# Reshaping a nanobody against a DUF2087 protein

The target is a bacterial protein containing a DUF2087 domain. Its binding site combines a group of helices with neighbouring strands and an acidic loop.

Target sequence: MPTLTLVPENWEQDFAYQRVRHLIKERFRRDTLPDLNALLFLIGVQELGRWQADFTKEEKRDLMHVAVCRLLAEDGHYRFLGRDDDGWPHYELTSKIPPTDLKGQEELLKEKIIAYFGDLEAEEGFIG

Starting nanobody: QGQLVESGGGLVQPGGSLRLSCADAGDISDINQMAWYRQAPGKERELVARILRSGSTFYADFVKGRFTISRDNAKSTLYLQMNSLKPEDTAMYYCARADYSLESGFKEYWGQGTRVTVSA

A model of the two together, with the target as the first chain:
Amino acid sequence: MPTLTLVPENWEQDFAYQRVRHLIKERFRRDTLPDLNALLFLIGVQELGRWQADFTKEEKRDLMHVAVCRLLAEDGHYRFLGRDDDGWPHYELTSKIPPTDLKGQEELLKEKIIAYFGDLEAEEGFIG
Amino acid sequence: QGQLVESGGGLVQPGGSLRLSCADAGDISDINQMAWYRQAPGKERELVARILRSGSTFYADFVKGRFTISRDNAKSTLYLQMNSLKPEDTAMYYCARADYSLESGFKEYWGQGTRVTVSA
């Protein structure tokens, strides 16, 4: 262990986040560790509830948007409105403003990503 | 940087129609959606309609088929076609979007609004 003065403030989060990246790399047989955008895309696909080989560029952007909304809804920054006829989930911003600085927003998303995939891993860990 | 400018509001009789426009001069965030909101005097702002970049749409219950949201990505313009207008549709109508990017973080953009008045 490095000395306490050299340990990053969020080293436990960083470790957990890297664990998620490795899990996803192995699960999807990727050549490289997924970056933040790739993890958001996969959460979006999970929330849409269907996989397609041929998502358009615009659909991929919408999937990442869906992921951000889903993750930030956990703290009340977004509110779920329902699904449209094609199954796409829709959200709206609430009056509870998320962190406005770039670093704070990224750390919040990482926290929520860790929790999101942690819940999925626990479900897959059950016999059955 | 996103900059939203609404137009097309005005005075109309009940049962009439208006088409609102919102020009998005900035854009380019890969994770954005656009929406129309409205606010009547003394009331809280409420969602009217949303549209995703792919064209998927969501409407508030009170719309009930009277309004149609659309976007023209080539012109960077959002529209709200409003038919069968009622006096309770009287409000300031706002175009809004929310962006995310790793370079810029979360940004919320609102236009200045366009006034719609429905009265005999």
């Amino acid at each position: 262990m490095p000395t306490l003065t050299l340990v990053p403030e969020n080293w436990e989060q960083d470790f957990a986040y890297q664990r998620v990246r490795h899990l996803i790399k192995e699960r999807f047989r990727r050549d490289t560790l997924p970056d933040l955008n790739a993890l958001l895309f996969l959460i979006g696909v999970q929330e849409l509830g269907r996989w397609q080989a041929d998502f358009t560029k615009e659909e991929k952007r919408d999937l990442m948007h869906v992921a951000v909304c889903r993750l930030l809804a956990e703290d009340g920054h977004y509110r779920f409105l329902g699904r449209d006829d094609d199954g796409w989930p829709h959200y709206e911003l609430t009056s509870k403003i998320p962190p406005t600085d770039l670093k704070g927003q990224e750390e919040l998303l990482k926290e929520k990503i860790i929790a999101y995939f942690g819940d999925l891993e626990a479900e897959e860990g059950f016999i059955g | 940087q996103g900059q939203l400018v609404e137009s097309g509001g005005g005075l109309v009789q009940p049962g009439g129609s208006l088409r609102l426009s919102c020009a998005d001069a900035g854009d380019i965030s890969d994770i954005n959606q656009m929406a129309w909101y409205r606010q009547a005097p003394g009331k809280e702002r409420e969602l009217v309609a949303r549209i995703l970049r792919s064209g998927s749409t969501f409407y508030a219950d009170f719309v009930k088929g009277r309004f149609t949201i659309s976007r023209d990505n080539a012109k960077s313009t959002l529209y709200l076609q409003m038919n069968s207008l009622k006096p309770e549709d009287t409000a300031m109508y706002y175009c809004a979007r929310a962006d995310y990017s790793l370079e810029s973080g979360f940004k919320e953009y609102w236009g200045q609004g366009t006034r719609v008045t429905v009265s005999a």

Every structure and outcome described here comes from computer prediction rather than measurement. Each design is compared with the current lead, initially the starting nanobody. Swapped residues belong to the binder, and the residues they touch belong to the target. Numbering is sequential along each chain and follows no antibody scheme.

## L to I at position 102

Problem: L102, in the binding loop CDR3, rests against the target's L36. What happens if it becomes isoleucine?

Solution: Predicted affinity is about the same, and the current lead stays. I102 touches L36, N37 and L40, so either hydrophobic shape seems to suit this patch.

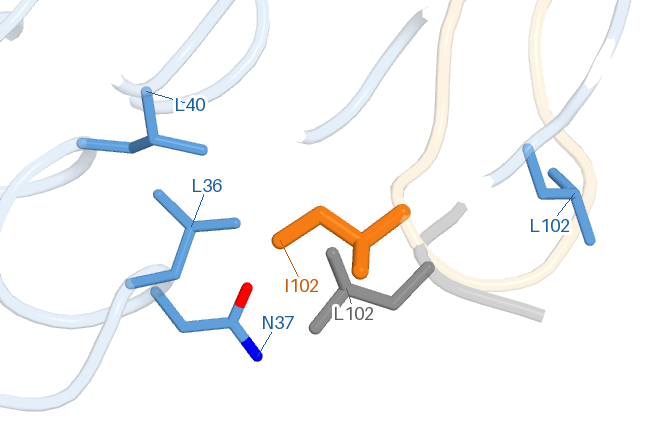
L to I at position 102, with the old side chain gray, the new one orange and target residues, including L36, N37 and L40, blue. Throughout, dashed lines are the polar contacts of just the one model drawn; the description keeps to bonds found in a majority of the models.

## Q to L at position 33

Problem: Q33 in CDR1 lies against the target's H65 and hydrogen-bonds to it. How does leucine compare?

Solution: The modelled interface holds steady, and the swap is set aside. L33 still touches H65 without the hydrogen bond, suggesting that this bond contributes little.

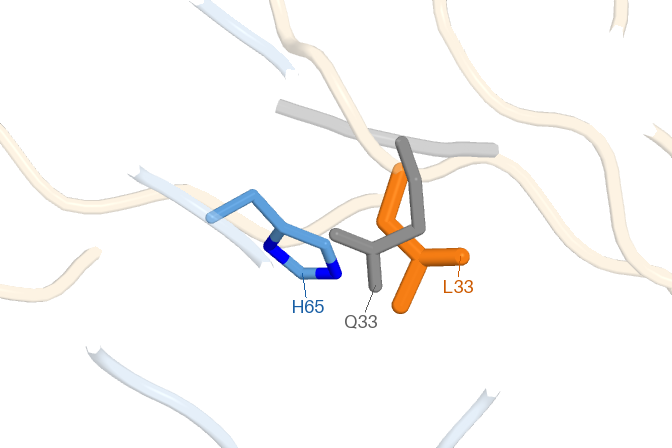
Q to L at position 33, beside target H65.

## D to Y at position 30

Problem: D30 in CDR1 only grazes the target's R61. What does tyrosine do here?

Solution: The swap is expected to hurt and is dropped. Y30 also makes little contact with R61, while binder I31 loses target M64 and H65, and binder R50 stops resting on target Y91. A bulky ring without a partner may disturb the loop, though the contacts do not settle the cause.

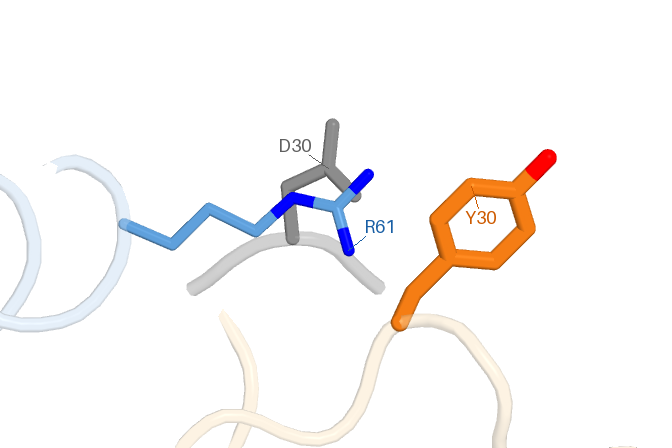
D to Y at position 30, near target R61.

## S to F at position 56

Problem: S56 in CDR2 sits against the target's W88. What follows from putting phenylalanine there?

Solution: The design is about as likely to bind, by the model, so serine stays. F56 keeps W88 and reaches D86 in the acidic loop, apparently fitting without net benefit.

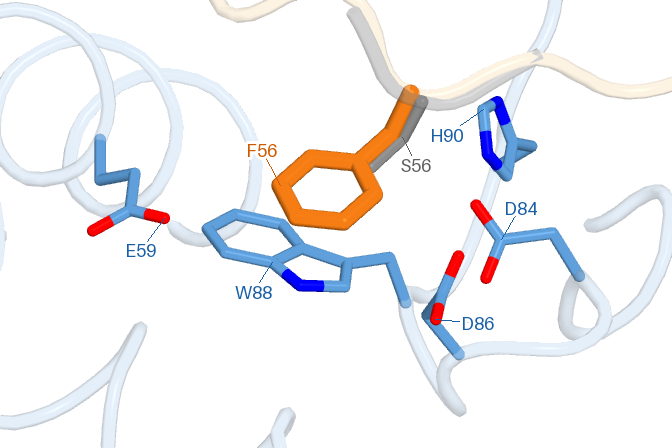
S to F at position 56, with target D84, D86, W88 and H90.

## F to G at position 58

Problem: F58 in CDR2 covers L81, G82 and H90 on the target's strands. How does the design fare with glycine?

Solution: The modelled interface deteriorates sharply, and F58 is retained. No reliable binding arrangement emerges. Removing the ring probably strips away important packing, and glycine may also loosen the backbone.

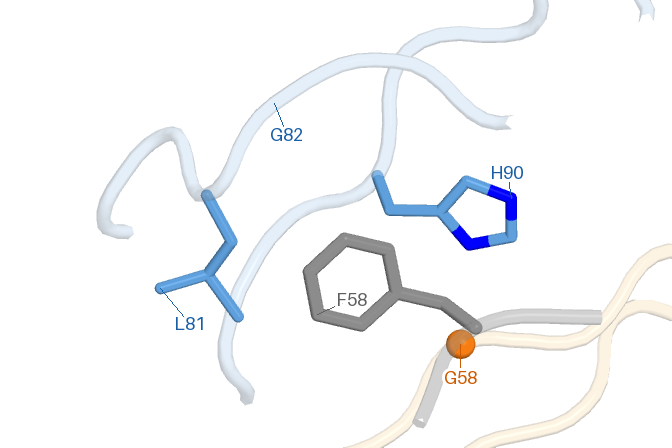
F to G at position 58, with target L81, G82 and H90.

## D to S at position 30

Problem: D30 carries a negative charge just within reach of the target's R61. What if small, neutral serine replaces it?

Solution: Predicted affinity hardly moves, leaving the current lead in place. S30 has no lasting contact with the target, so the charge appears dispensable here.

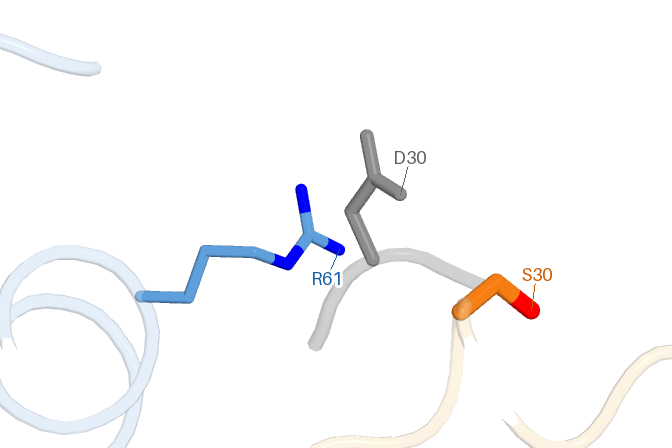
D to S at position 30, near target R61, with the old binder overlaid on the new pose.

## D to N at position 30

Problem: Asparagine resembles aspartate but is uncharged. Does it matter which one occupies position 30, where aspartate brushes the target's R61?

Solution: The model finds little difference, and D30 stays. N30 has no steady partner. The I31 and R50 contacts lost with tyrosine vanish here too, so their loss alone cannot explain tyrosine's result.

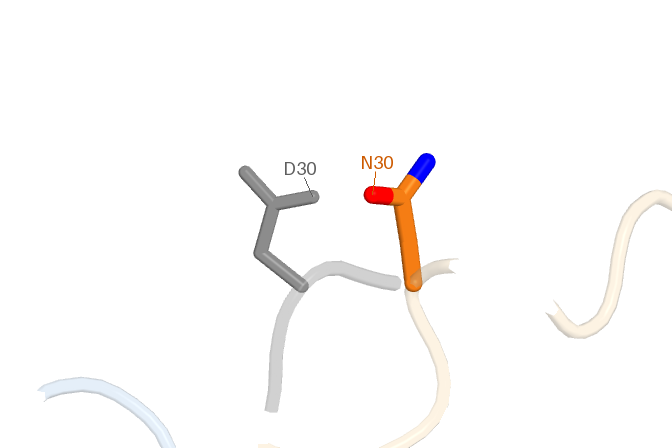
D to N at position 30, with the old binder overlaid on the new pose and no target residue near enough to draw.

## S to W at position 56

Problem: S56 meets the target's W88 with a very small side chain. What happens with tryptophan?

Solution: This design is far less likely to bind, by the model, and is discarded. It yields no trustworthy complex. Since phenylalanine is tolerated, the larger double ring may exceed the available room.

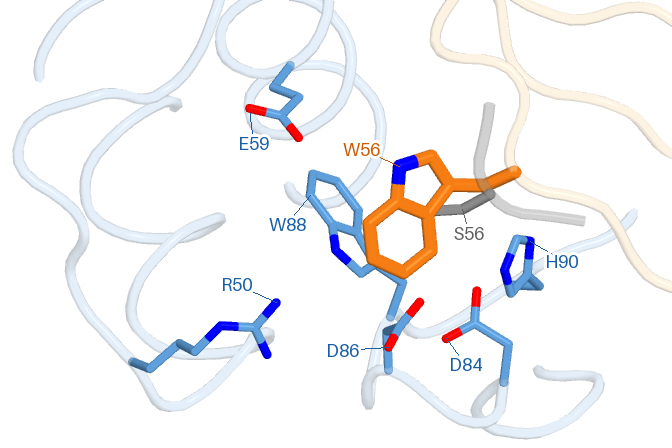
S to W at position 56, with target E59, D84, D86, W88 and H90.

## Q to A at position 33

Problem: Q33 offers the target's H65 both packing and a hydrogen bond. What comes of shortening it to alanine?

Solution: Predicted affinity increases, and this design becomes the current lead. A33 still touches H65, and no new contact explains the gain. Leucine also gives up the hydrogen bond but brings no benefit, so smaller size may be what suits this spot.

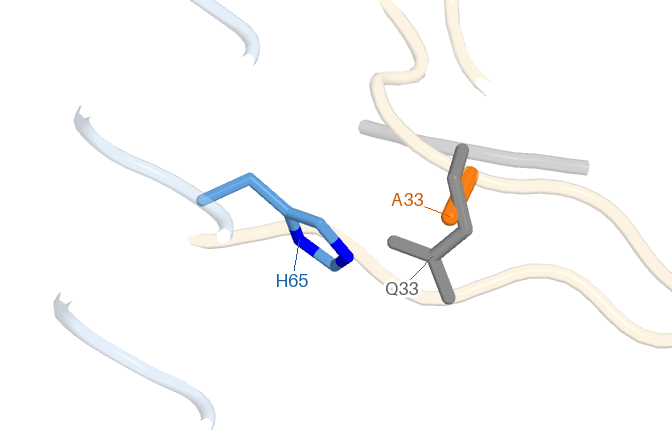
Q to A at position 33, beside target H65.

## F to Q at position 58

Problem: In the current lead, F58 spans the target's L81, G82, R83 and H90. How does glutamine perform in its place?

Solution: The design is expected to be a much weaker binder, so F58 remains. The model cannot place it with confidence. Taken with glycine, this suggests that the strands need a broad hydrophobic face, which a flexible polar side chain cannot supply.

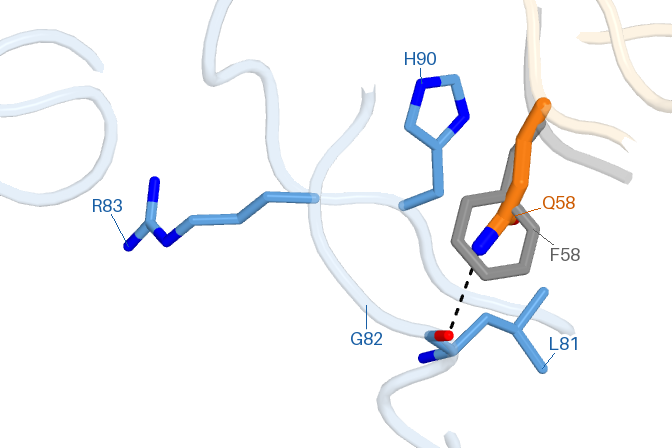
F to Q at position 58, with target L81, G82, R83 and H90.

## L to K at position 52

Problem: L52 in CDR2 nestles against the target's D62 and H90. What does positively charged lysine do beside that aspartate?

Solution: Predicted affinity decreases steeply, and the swap is rejected. No dependable pose is found. Burying a charge in this snug space may cost more than pairing with D62 could repay.

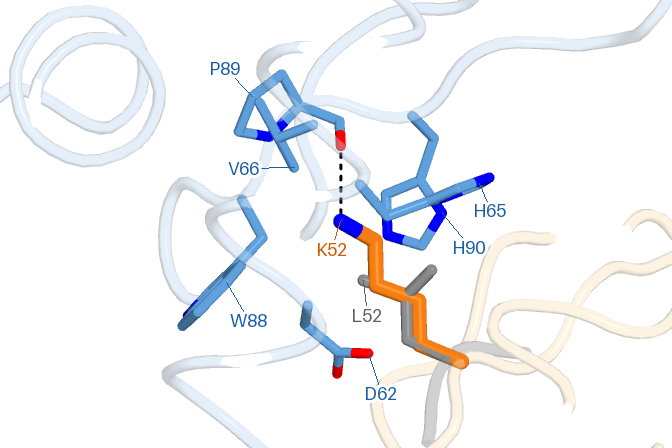
L to K at position 52, with target D62, H65, W88 and H90.

## F to A at position 106

Problem: F106 in CDR3 leans on the target's P98 in the current lead. What is the effect of trimming it to alanine?

Solution: The modelled interface improves, and A106 joins A33 in the current lead. A106 touches target I97. Binder Y100 trades target V68 for L93 and a hydrogen bond to the T94 backbone, while binder R50 gains packing against target H90. Removing the ring may let neighbouring residues settle more comfortably.

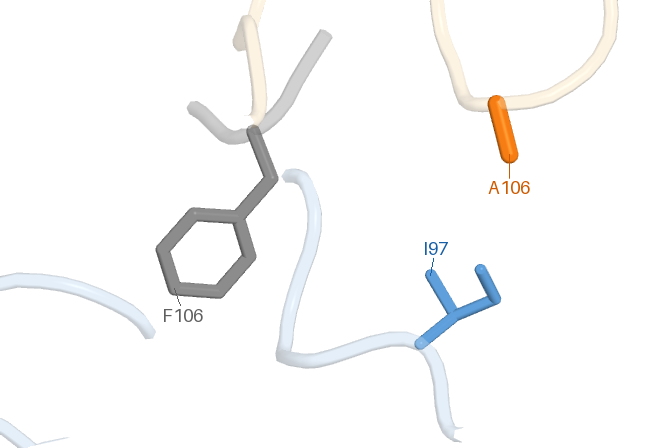
F to A at position 106, near target I97, with the old binder overlaid on the new pose.

## T to A at position 57

Problem: T57 in CDR2 makes only glancing contact with the target's D84 and H90. What changes with alanine?

Solution: This swap is expected to help and is carried forward. The backbone of A57 hydrogen-bonds to D84, while target W88 gains packing from binder L52 and a hydrogen bond from binder S56. Binder Y100 shifts back to target V68. A smaller side chain plausibly lets CDR2 sit closer to the strands.

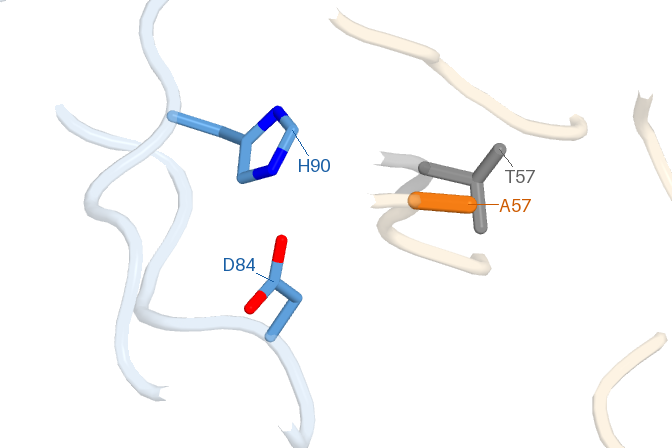
T to A at position 57, with target D84 and H90.

## R to K at position 50

Problem: R50 in CDR2 presses against the target's H90 and Y91, and hydrogen-bonds to H65, H90 and the Y91 backbone. How does lysine, with the same charge, compare?

Solution: The design is expected to be a weaker binder, so arginine stays. K50 touches only L81, and binder residues L52, S56 and A57 lose their recently gained contacts. Positive charge alone seems unable to replace arginine's hydrogen bonds and flat end group.

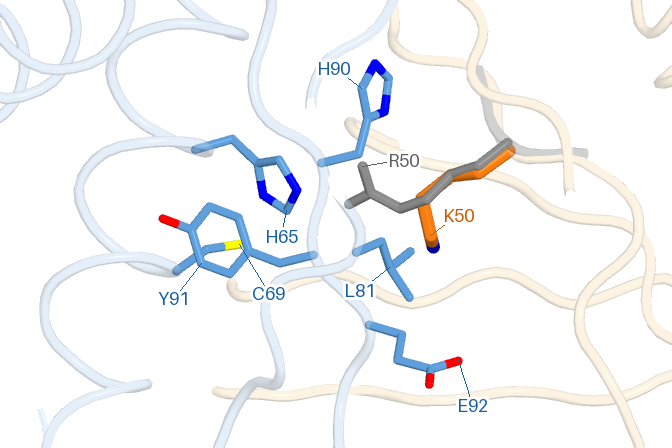
R to K at position 50, with target H65, L81, H90 and Y91.

## R to H at position 50

Problem: R50 links the target's helical H65 with H90 and Y91 on a strand. What happens when histidine takes its place?

Solution: Predicted affinity is essentially unchanged, and the current lead stands. H50 contacts L81 and H90 and keeps the hydrogen bonds to H90 and the Y91 backbone, which probably sets it apart from lysine. The bonds from binder S56 to target W88 and binder A57 to target D84 disappear, so they may not be essential.

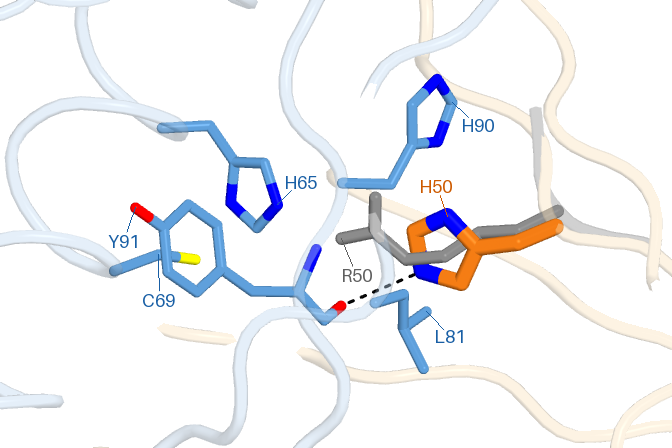
R to H at position 50, with target H65, L81, H90 and Y91.

## The final design

The best design carries Q to A at position 33, T to A at position 57 and F to A at position 106. It is expected to be a far stronger binder than the start, and its interface is modelled with confidence.

Final sequence: QGQLVESGGGLVQPGGSLRLSCADAGDISDINAMAWYRQAPGKERELVARILRSGSAFYADFVKGRFTISRDNAKSTLYLQMNSLKPEDTAMYYCARADYSLESGAKEYWGQGTRVTVSA

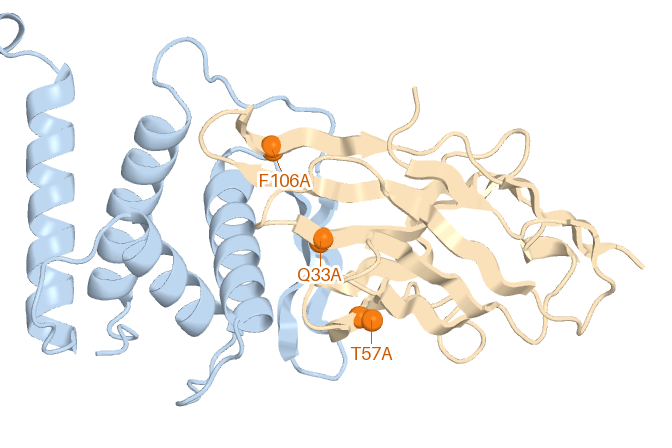
The final complex, with the target pale blue, the binder pale orange and side chains that differ from the start as orange spheres.

## What does this target want from a binder?

The predictions favor an interface built around CDR2. Position 58 suits an aromatic ring over the target's strands, position 52 a hydrophobic side chain against target D62, W88 and H90, and position 50 a flat group that hydrogen-bonds to target H90 and the Y91 backbone. Binder R53 and S54 engage target E58 and D62, and binder Y100 covers target V68 and L109, although no swap tests these three positions.

Alanine is favored at positions 33, 57 and 106, probably because it leaves room for neighbours to fit. Position 102 accepts leucine or isoleucine, and position 30 accepts small polar residues, with aspartate forming a salt bridge to target R61 in the final model. The predictions argue against glycine or glutamine at 58, lysine at 50 or 52, tryptophan at 56 and tyrosine at 30.